The target was a carrier domain-containing protein from Actinomycetes. Its binding site combined an extended loop near the N-terminus with neighbouring helices.

Target sequence: MPDTQPTPLDLEDLRRTIAEVFCVDPGEVTDETRFVEDLGGDSLLALEVIVALEKKYTVRFAESDVRALTTLPRTYDVLADKLGAHG

Starting nanobody: EVQLLESGGGLVQPGGSLRLSCAASGRTSSISIMAWFRQAPGKERELVSEISPFRKTKYADSVKGRFTISRDNSKNTLYLQMNSLKPEDTAVYYCNAKTVVVGGLLEYWGQGTLVTVSS

Backbone model:
């Protein structure tokens, strides 16, 4: 099996991954959607998001990072920082 | 892969305005930061402005208050509104896009569009 290219931080892939954890359509995960308040998330679903993202993007979240995993844009920014996309 | 195509450059008098556009194509949902850079004759390329996917912006001090960066994510287009243009703004302006990947950063450049500010 050929190896795939490095996984890009693709906003639509991220949206889809989060939507799968919450069992909702990707269209329900908007820029303004709050995972707990709007999707009915709890601490188990929050942990599932963390595990899914750590596995997909080969990262580890610190406790301070986890507090920011509340919306799609904030989650994107944490991942971008972890993956070293800054100058 | 991402391709970038700039447009909107030209000749303008001091105090005038121009709007630059940069159309992105390819895997555009993977684009993180987009930016405008410029390079004047005999000078190093410099950052003019950048914008995150969620519209957080940064500007070079020399252009603050005169230039406005924006992006339309639905059209995958980056804009630079340039007002109160000065001769020192004369440069080739380049569109830039960054894609974050596991293990690194990929960078894409357009071919540039010339802006000349001259009386």
């Amino acid at each position: 099996m050929p190896d795939t290219q490095p996984t890009p931080l693709d906003l639509e892939d991220l949206r889809r991954t989060i939507a799968e954890v919450f069992c909702v359509d990707p269209g329900e995960v908007t820029d303004e959607t709050r995972f707990v308040e709007d999707l009915g998330g709890d601490s188990l679903l929050a942990l599932e998001v963390i595990v899914a993202l750590e596995k997909k993007y080969t990262v580890r979240f610190a406790e301070s990072d986890v507090r920011a995993l509340t919306t799609l844009p904030r989650t994107y920014d944490v991942l971008a920082d972890k993956l070293g996309a800054h100058g | 892969e991402v391709q970038l195509l700039e447009s909107g450059g030209g000749l303008v008098q001091p105090g005038g305005s121009l709007r630059l556009s940069c159309a992105a194509s390819g895997r555009t949902s993977s684009i993180s930061i987009m930016a405008w850079f410029r390079q004047a004759p005999g000078k190093e390329r410099e950052l003019v402005s950048e914008i995150s996917p969620f519209r957080k912006t940064k500007y070079a001090d020399s252009v603050k208050g005169r230039f406005t960066i924006s992006r339309d994510n639905s059209k995958n287009t980056l804009y630079l509104q340039m007002n109160s243009l000065k001769p020192e703004d004369t440069a080739v302006y380049y569109c830039n896009a960054k894609t974050v990947v596991v293990g690194g950063l990929l960078e894409y450049w357009g071919q540039g569009t010339l802006v000349t500010v001259s009386s």

All structures and binding effects were computed, and none was tested experimentally. Residues are numbered sequentially along each chain, without an antibody scheme.

Initially, the binder's CDR1 met the target's acidic D10, E12 and D13, CDR2 lay against target Y76, and CDR3 followed target P6 to L9. Every swap was made on the binder, starting from the best design so far, called the reference. Only improvements were carried forward.

## Round 1: S29Q+F54L

Binder S29 hydrogen-bonded to target D10, paired backbones with L11 and touched E12, while binder F54 rested on target L11, D31, P73 and Y76. Variant S29Q+F54L had lower predicted affinity than the reference. It could not be placed reliably, and neither swap could be blamed alone.

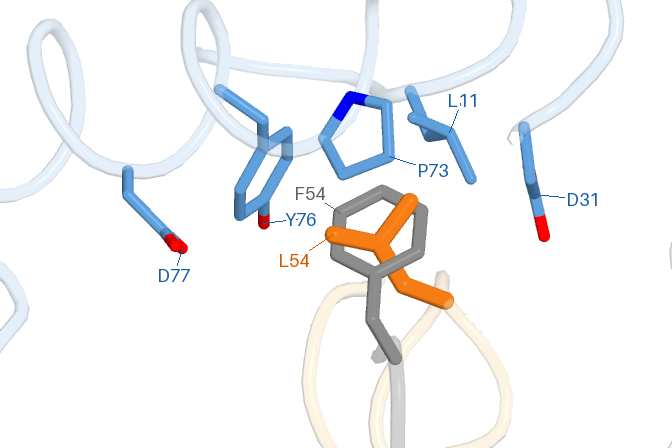
F54L near target L11, D31, P73 and Y76, with the old side chain gray, the new one orange and target residues blue. Throughout, dashed lines are the polar contacts of just the one model drawn; only those that persist from model to model count as bonds in the text.

## Round 2: S29M

Methionine replaced the serine bonded to target D10 and L11. For the S29M variant, predicted affinity fell relative to the reference. Its position was uncertain, but a long nonpolar side chain probably could not replace the hydrogen bond to D10.

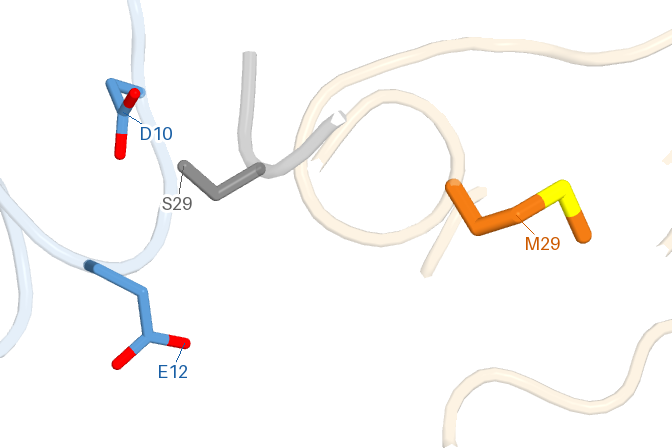
S29M overlaid on the reference pose, beside target D10 and E12.

## Round 3: S29D

The same serine, next to target D10 and E12, became aspartate. Against the target, the S29D form was predicted to perform worse than the reference. No dependable arrangement emerged, and repulsion between neighbouring carboxylates was a plausible cause.

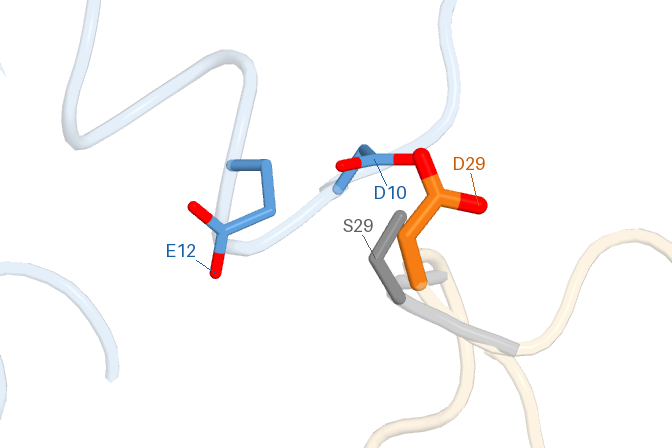
S29D overlaid on the reference pose, beside target D10 and E12.

## Round 4: S29G

Glycine removed the serine side chain beside target D10 and E12. According to the structural model, S29G decreased binding. Its contacts were unresolved. Glycine can still form backbone hydrogen bonds, so the missing hydroxyl or a floppier loop may have been responsible.

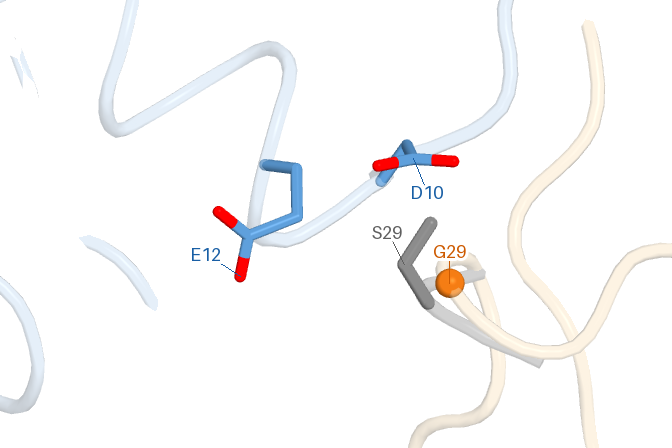
S29G overlaid on the reference pose, with target D10 and E12.

## Round 5: P53V

In CDR2, binder P53 leaned on target Y76. Variant P53V had higher predicted affinity than the reference and replaced it.

Valine still met Y76, while binder S32 lost its hydrogen bond to that tyrosine and binder V100 lost contact with target A80. These contacts did not explain the gain. Proline restricts backbone geometry, so removing it may have let CDR2 settle more comfortably.

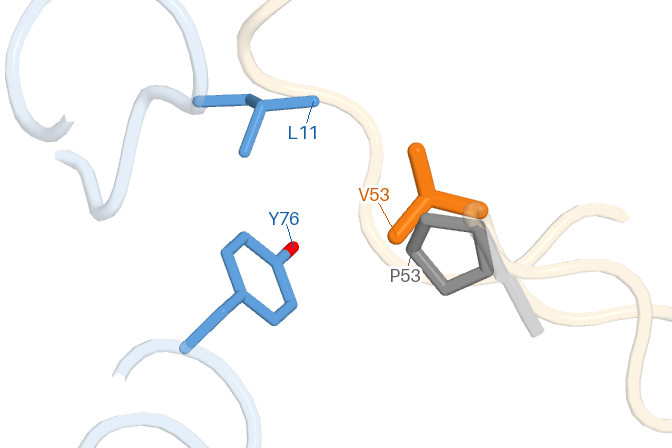
P53V beside target L11 and Y76.

## Round 6: V100A+V101T

In CDR3, V100 paired backbones with target L9 and touched L9 and L83, while binder V101 covered target P6, T7 and P8. For the V100A+V101T variant, predicted affinity stayed about level, so the reference stood.

Alanine kept the backbone bond and the L83 contact, and threonine kept P6 and P8. Binder S32 regained its bond to target Y76, and binder L105 reached target A85, perhaps offsetting the lost packing.

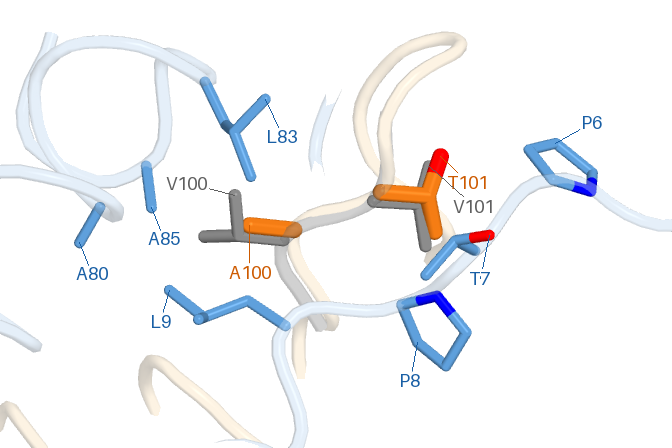
V100A+V101T with target P6 to L9, A80, L83 and A85.

## Round 7: F54V+T99S

Binder F54 contacted target L11, P73 and Y76, whereas binder T99 only grazed target P8. The F54V+T99S form was predicted to perform far worse than the reference. No credible complex emerged. Losing the broad aromatic ring seemed the likelier cause, although neither swap was tested alone.

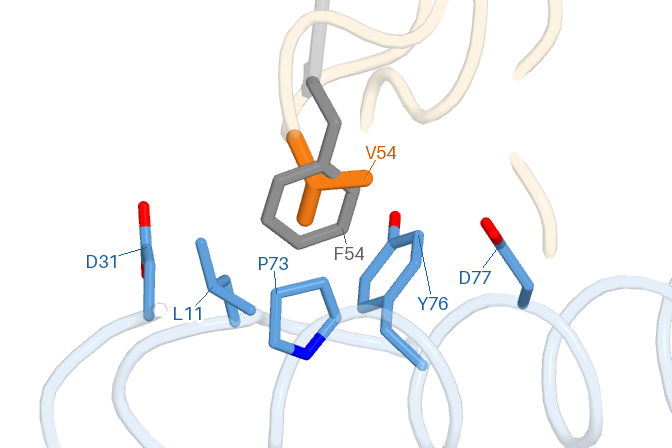
F54V among target L11, D31, P73 and Y76.

## Round 8: V102T

Binder V102 shared a backbone hydrogen bond with target T7 and nestled against T7 and Y57. In the structural model, V102T decreased binding. The new contacts were uncertain. Threonine resembles valine in shape but exchanges a methyl for a hydroxyl, suggesting that this spot preferred a nonpolar surface.

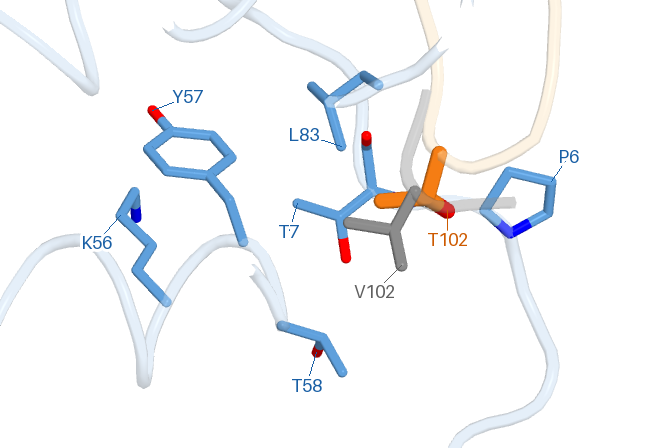
V102T near target T7, K56, Y57 and L83.

## Round 9: S29R

Arginine replaced the serine that bonded to target D10 and L11 and touched E12. Variant S29R had far lower predicted affinity than the reference. It found no convincing placement. Although positive charge complements an acidic patch, arginine was probably too large for this close approach.

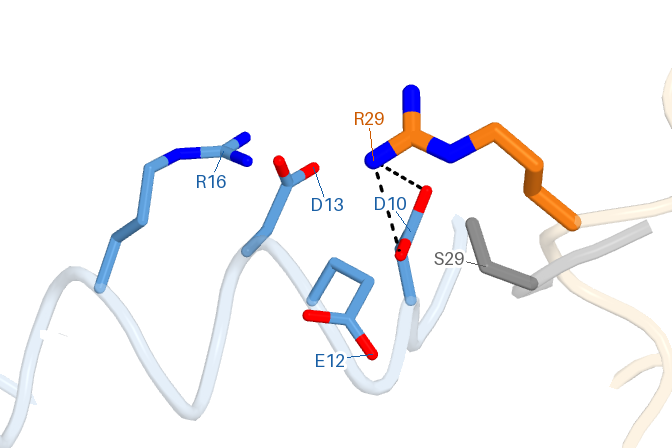
S29R with target D10, E12, D13 and R16.

## Round 10: V101S

Binder V101 lay across target P6, T7 and P8. For the V101S variant, predicted affinity fell sharply. Its binding geometry was unresolved, but a small polar serine probably covered the nonpolar proline rings poorly. The threonine tolerated in round 6 had at least preserved valine's branched shape.

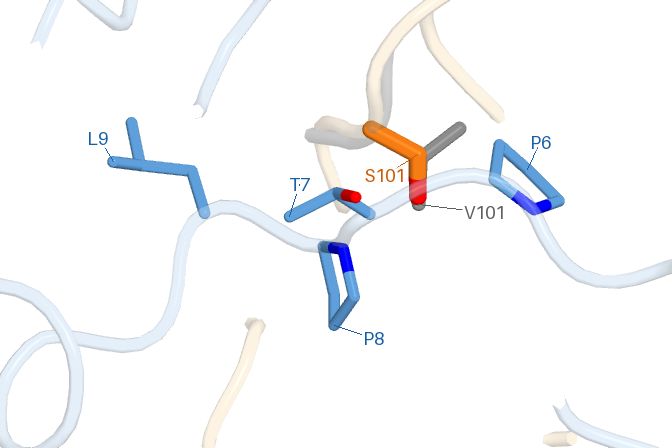
V101S alongside target P6, T7, P8 and L9.

## Round 11: V53P+V100A

Binder V53 touched target Y76, and binder V100 met target L9 and L83. Against the target, the V53P+V100A form was expected to perform far worse than the reference. No trustworthy contacts could be assigned. Restoring proline undid an earlier gain, and trimming position 100 may have added to the cost.

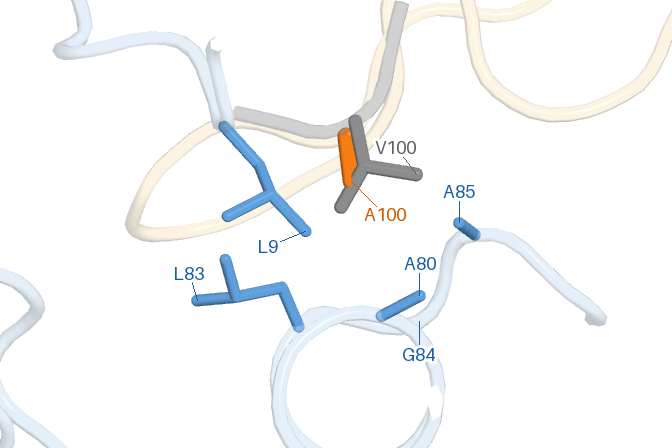
V100A near target L9, A80 and L83.

## Round 12: S32Q+V100L

Binder S32 only brushed target Y76, while binder V100 paired backbones with target L9 and touched L9 and L83. According to the structural model, S32Q+V100L increased binding, and it became the reference.

Glutamine rested against Y76. Leucine kept valine's contacts and also reached target A80. Both longer side chains plausibly filled spare room, but their contributions could not be separated.

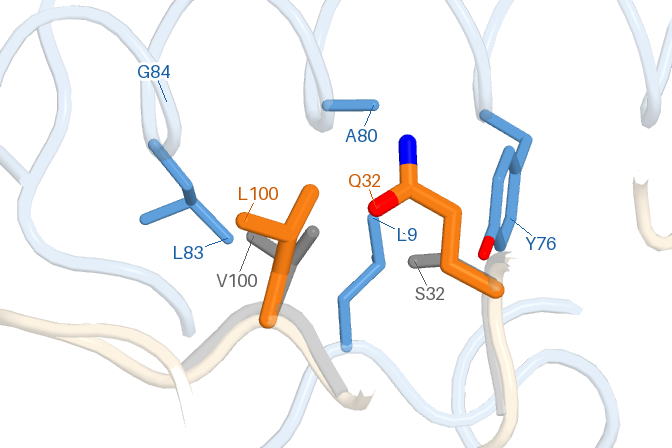
S32Q+V100L with target L9, Y76, A80 and L83.

## Round 13: L105K

Binder L105, in CDR3, had no consistent partner on the target. Variant L105K roughly matched the reference in predicted affinity and was not kept. Lysine reached target G84 and G87, but such contacts near a probably mobile chain end seemed to add little.

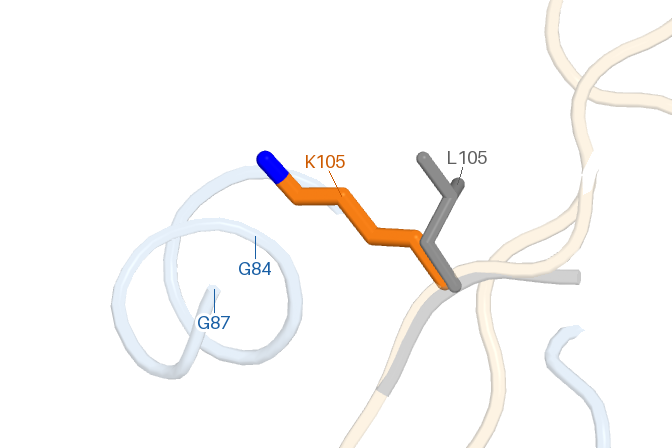
L105K beside target G84 and G87.

## Round 14: S30A

Binder S30, in CDR1, sat against target D10. For the S30A variant, predicted affinity stayed about level, leaving the reference unchanged. Alanine touched both target P8 and D10, suggesting that this serine's hydroxyl was dispensable.

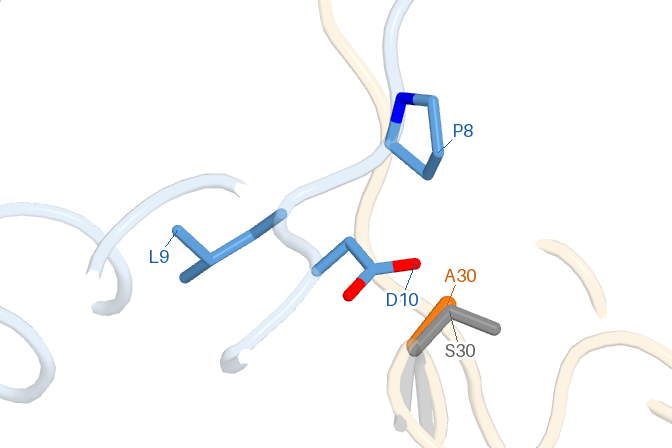
S30A next to target P8, L9 and D10.

## Round 15: L100A+V101S

Binder L100 contacted target L9, A80 and L83, and binder V101 met target P6 and P8. The L100A+V101S form was predicted to perform far worse than the reference. It could not be positioned with confidence. Both swaps removed nonpolar surface, though V101S had been costly alone and might have sufficed.

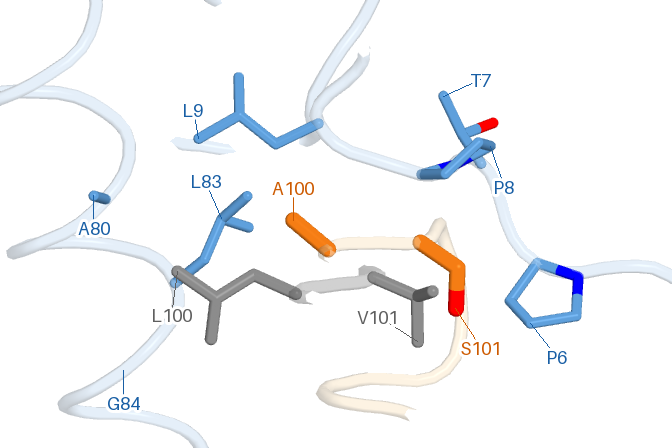
L100A+V101S overlaid on the reference pose, with target P6 to L9, A80 and L83.

## Round 16: S29V

Valine replaced the serine hydrogen-bonded to target D10 and L11. In the structural model, S29V greatly decreased binding. No reliable fit emerged. Valine lacks a hydroxyl and branches close to the backbone, so it may have both lost the D10 bond and crowded the pairing with L11.

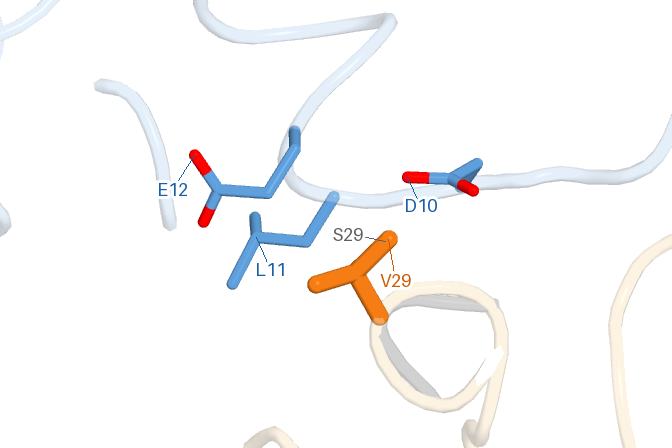
S29V overlaid on the reference pose, with target D10, L11 and E12.

## Round 17: T99V

Binder T99, in CDR3, made only glancing contact with target P8. Variant T99V had higher predicted affinity and became the reference.

Valine likewise only skimmed P8, and binder L100 lost contact with target L83, so the contacts left the gain unexplained. A nonpolar side chain of similar shape may have supported the loop's conformation.

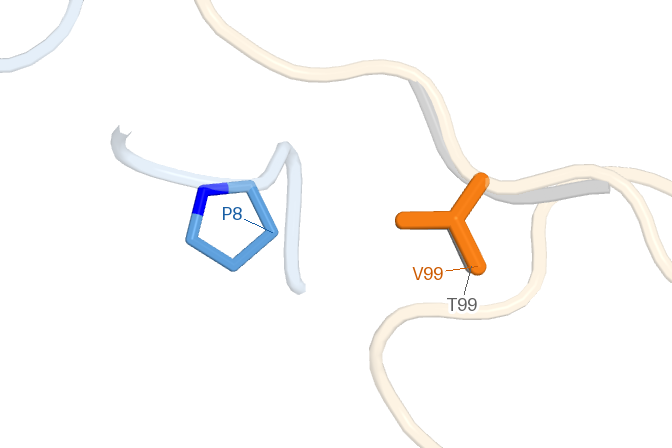
T99V near target P8.

## Round 18: S30E+G104Q

Binder S30 touched target P8 and D10, while binder G104, in CDR3, scarcely reached target G87. For the S30E+G104Q variant, predicted affinity fell steeply. Its placement was doubtful. Glutamate may have repelled D10, or losing glycine may have strained CDR3.

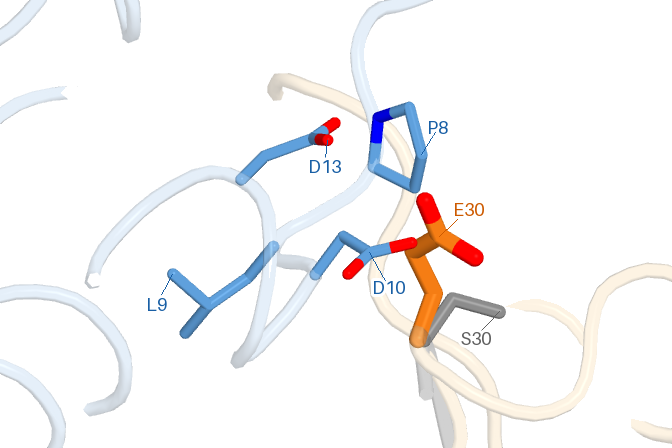
S30E overlaid on the reference pose, with target P8, D10 and D13.

## Round 19: S30Y+V101G

Binder S30 lay against target P8 and D10, and binder V101 spanned target P6 to P8. Against the target, the S30Y+V101G form was predicted to perform far worse than the reference. Its contacts could not be established. Tyrosine may have been too bulky, while glycine removed the side chain covering the prolines.

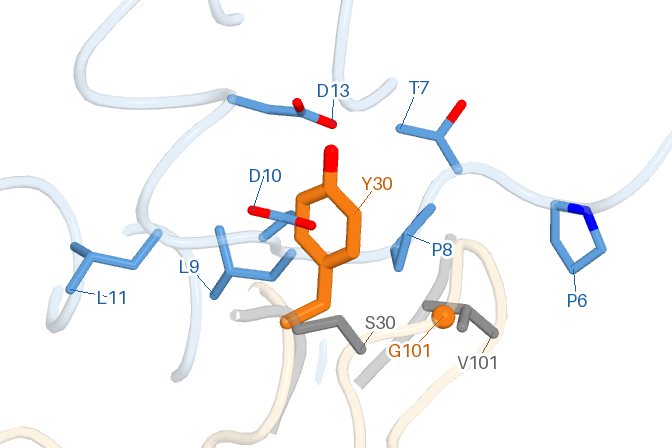
S30Y+V101G overlaid on the reference pose, with target P6 to L11 and D13.

## What the predictions favored

The best design came from round 17 and carried S32Q+P53V+T99V+V100L. It was predicted to bind far better than the starting nanobody, with moderate confidence in its modelled interface.

Final sequence: EVQLLESGGGLVQPGGSLRLSCAASGRTSSIQIMAWFRQAPGKERELVSEISVFRKTKYADSVKGRFTISRDNSKNTLYLQMNSLKPEDTAVYYCNAKVLVVGGLLEYWGQGTLVTVSS

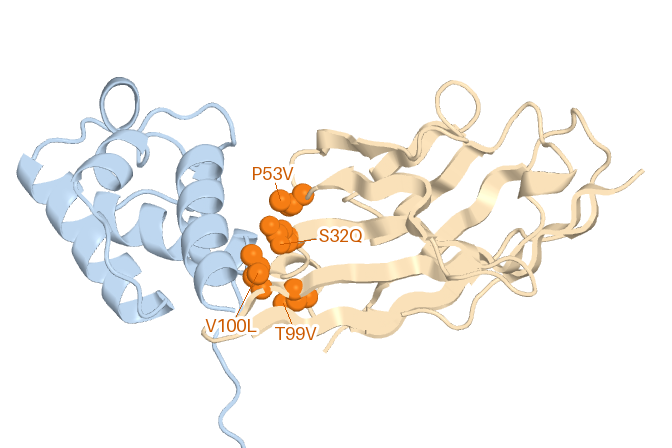
The final complex, with the target pale blue, the binder pale orange and side chains differing from the start as orange spheres.

Along the target's N-terminal loop, the predictions favored backbone pairing supported by nonpolar side chains. Binder L100 and V102 hydrogen-bonded to the backbone of target L9 and T7, binder V101 covered the prolines, and valine was preferred to threonine at binder position 99. Around target Y76, the favored binder residues were V53, an aromatic F54 and Q32, although positions 32, 54 and 100 were only ever changed alongside another swap.

At the acidic patch, binder R27, which was never varied, formed salt bridges with target D10 and D13. Serine outperformed every alternative tried at binder position 29, and a small serine or alanine suited position 30. The predictions argued against replacing binder S29, shrinking V101 to serine or making V102 polar and, less directly, against removing the F54 ring or placing bulk or negative charge at position 30.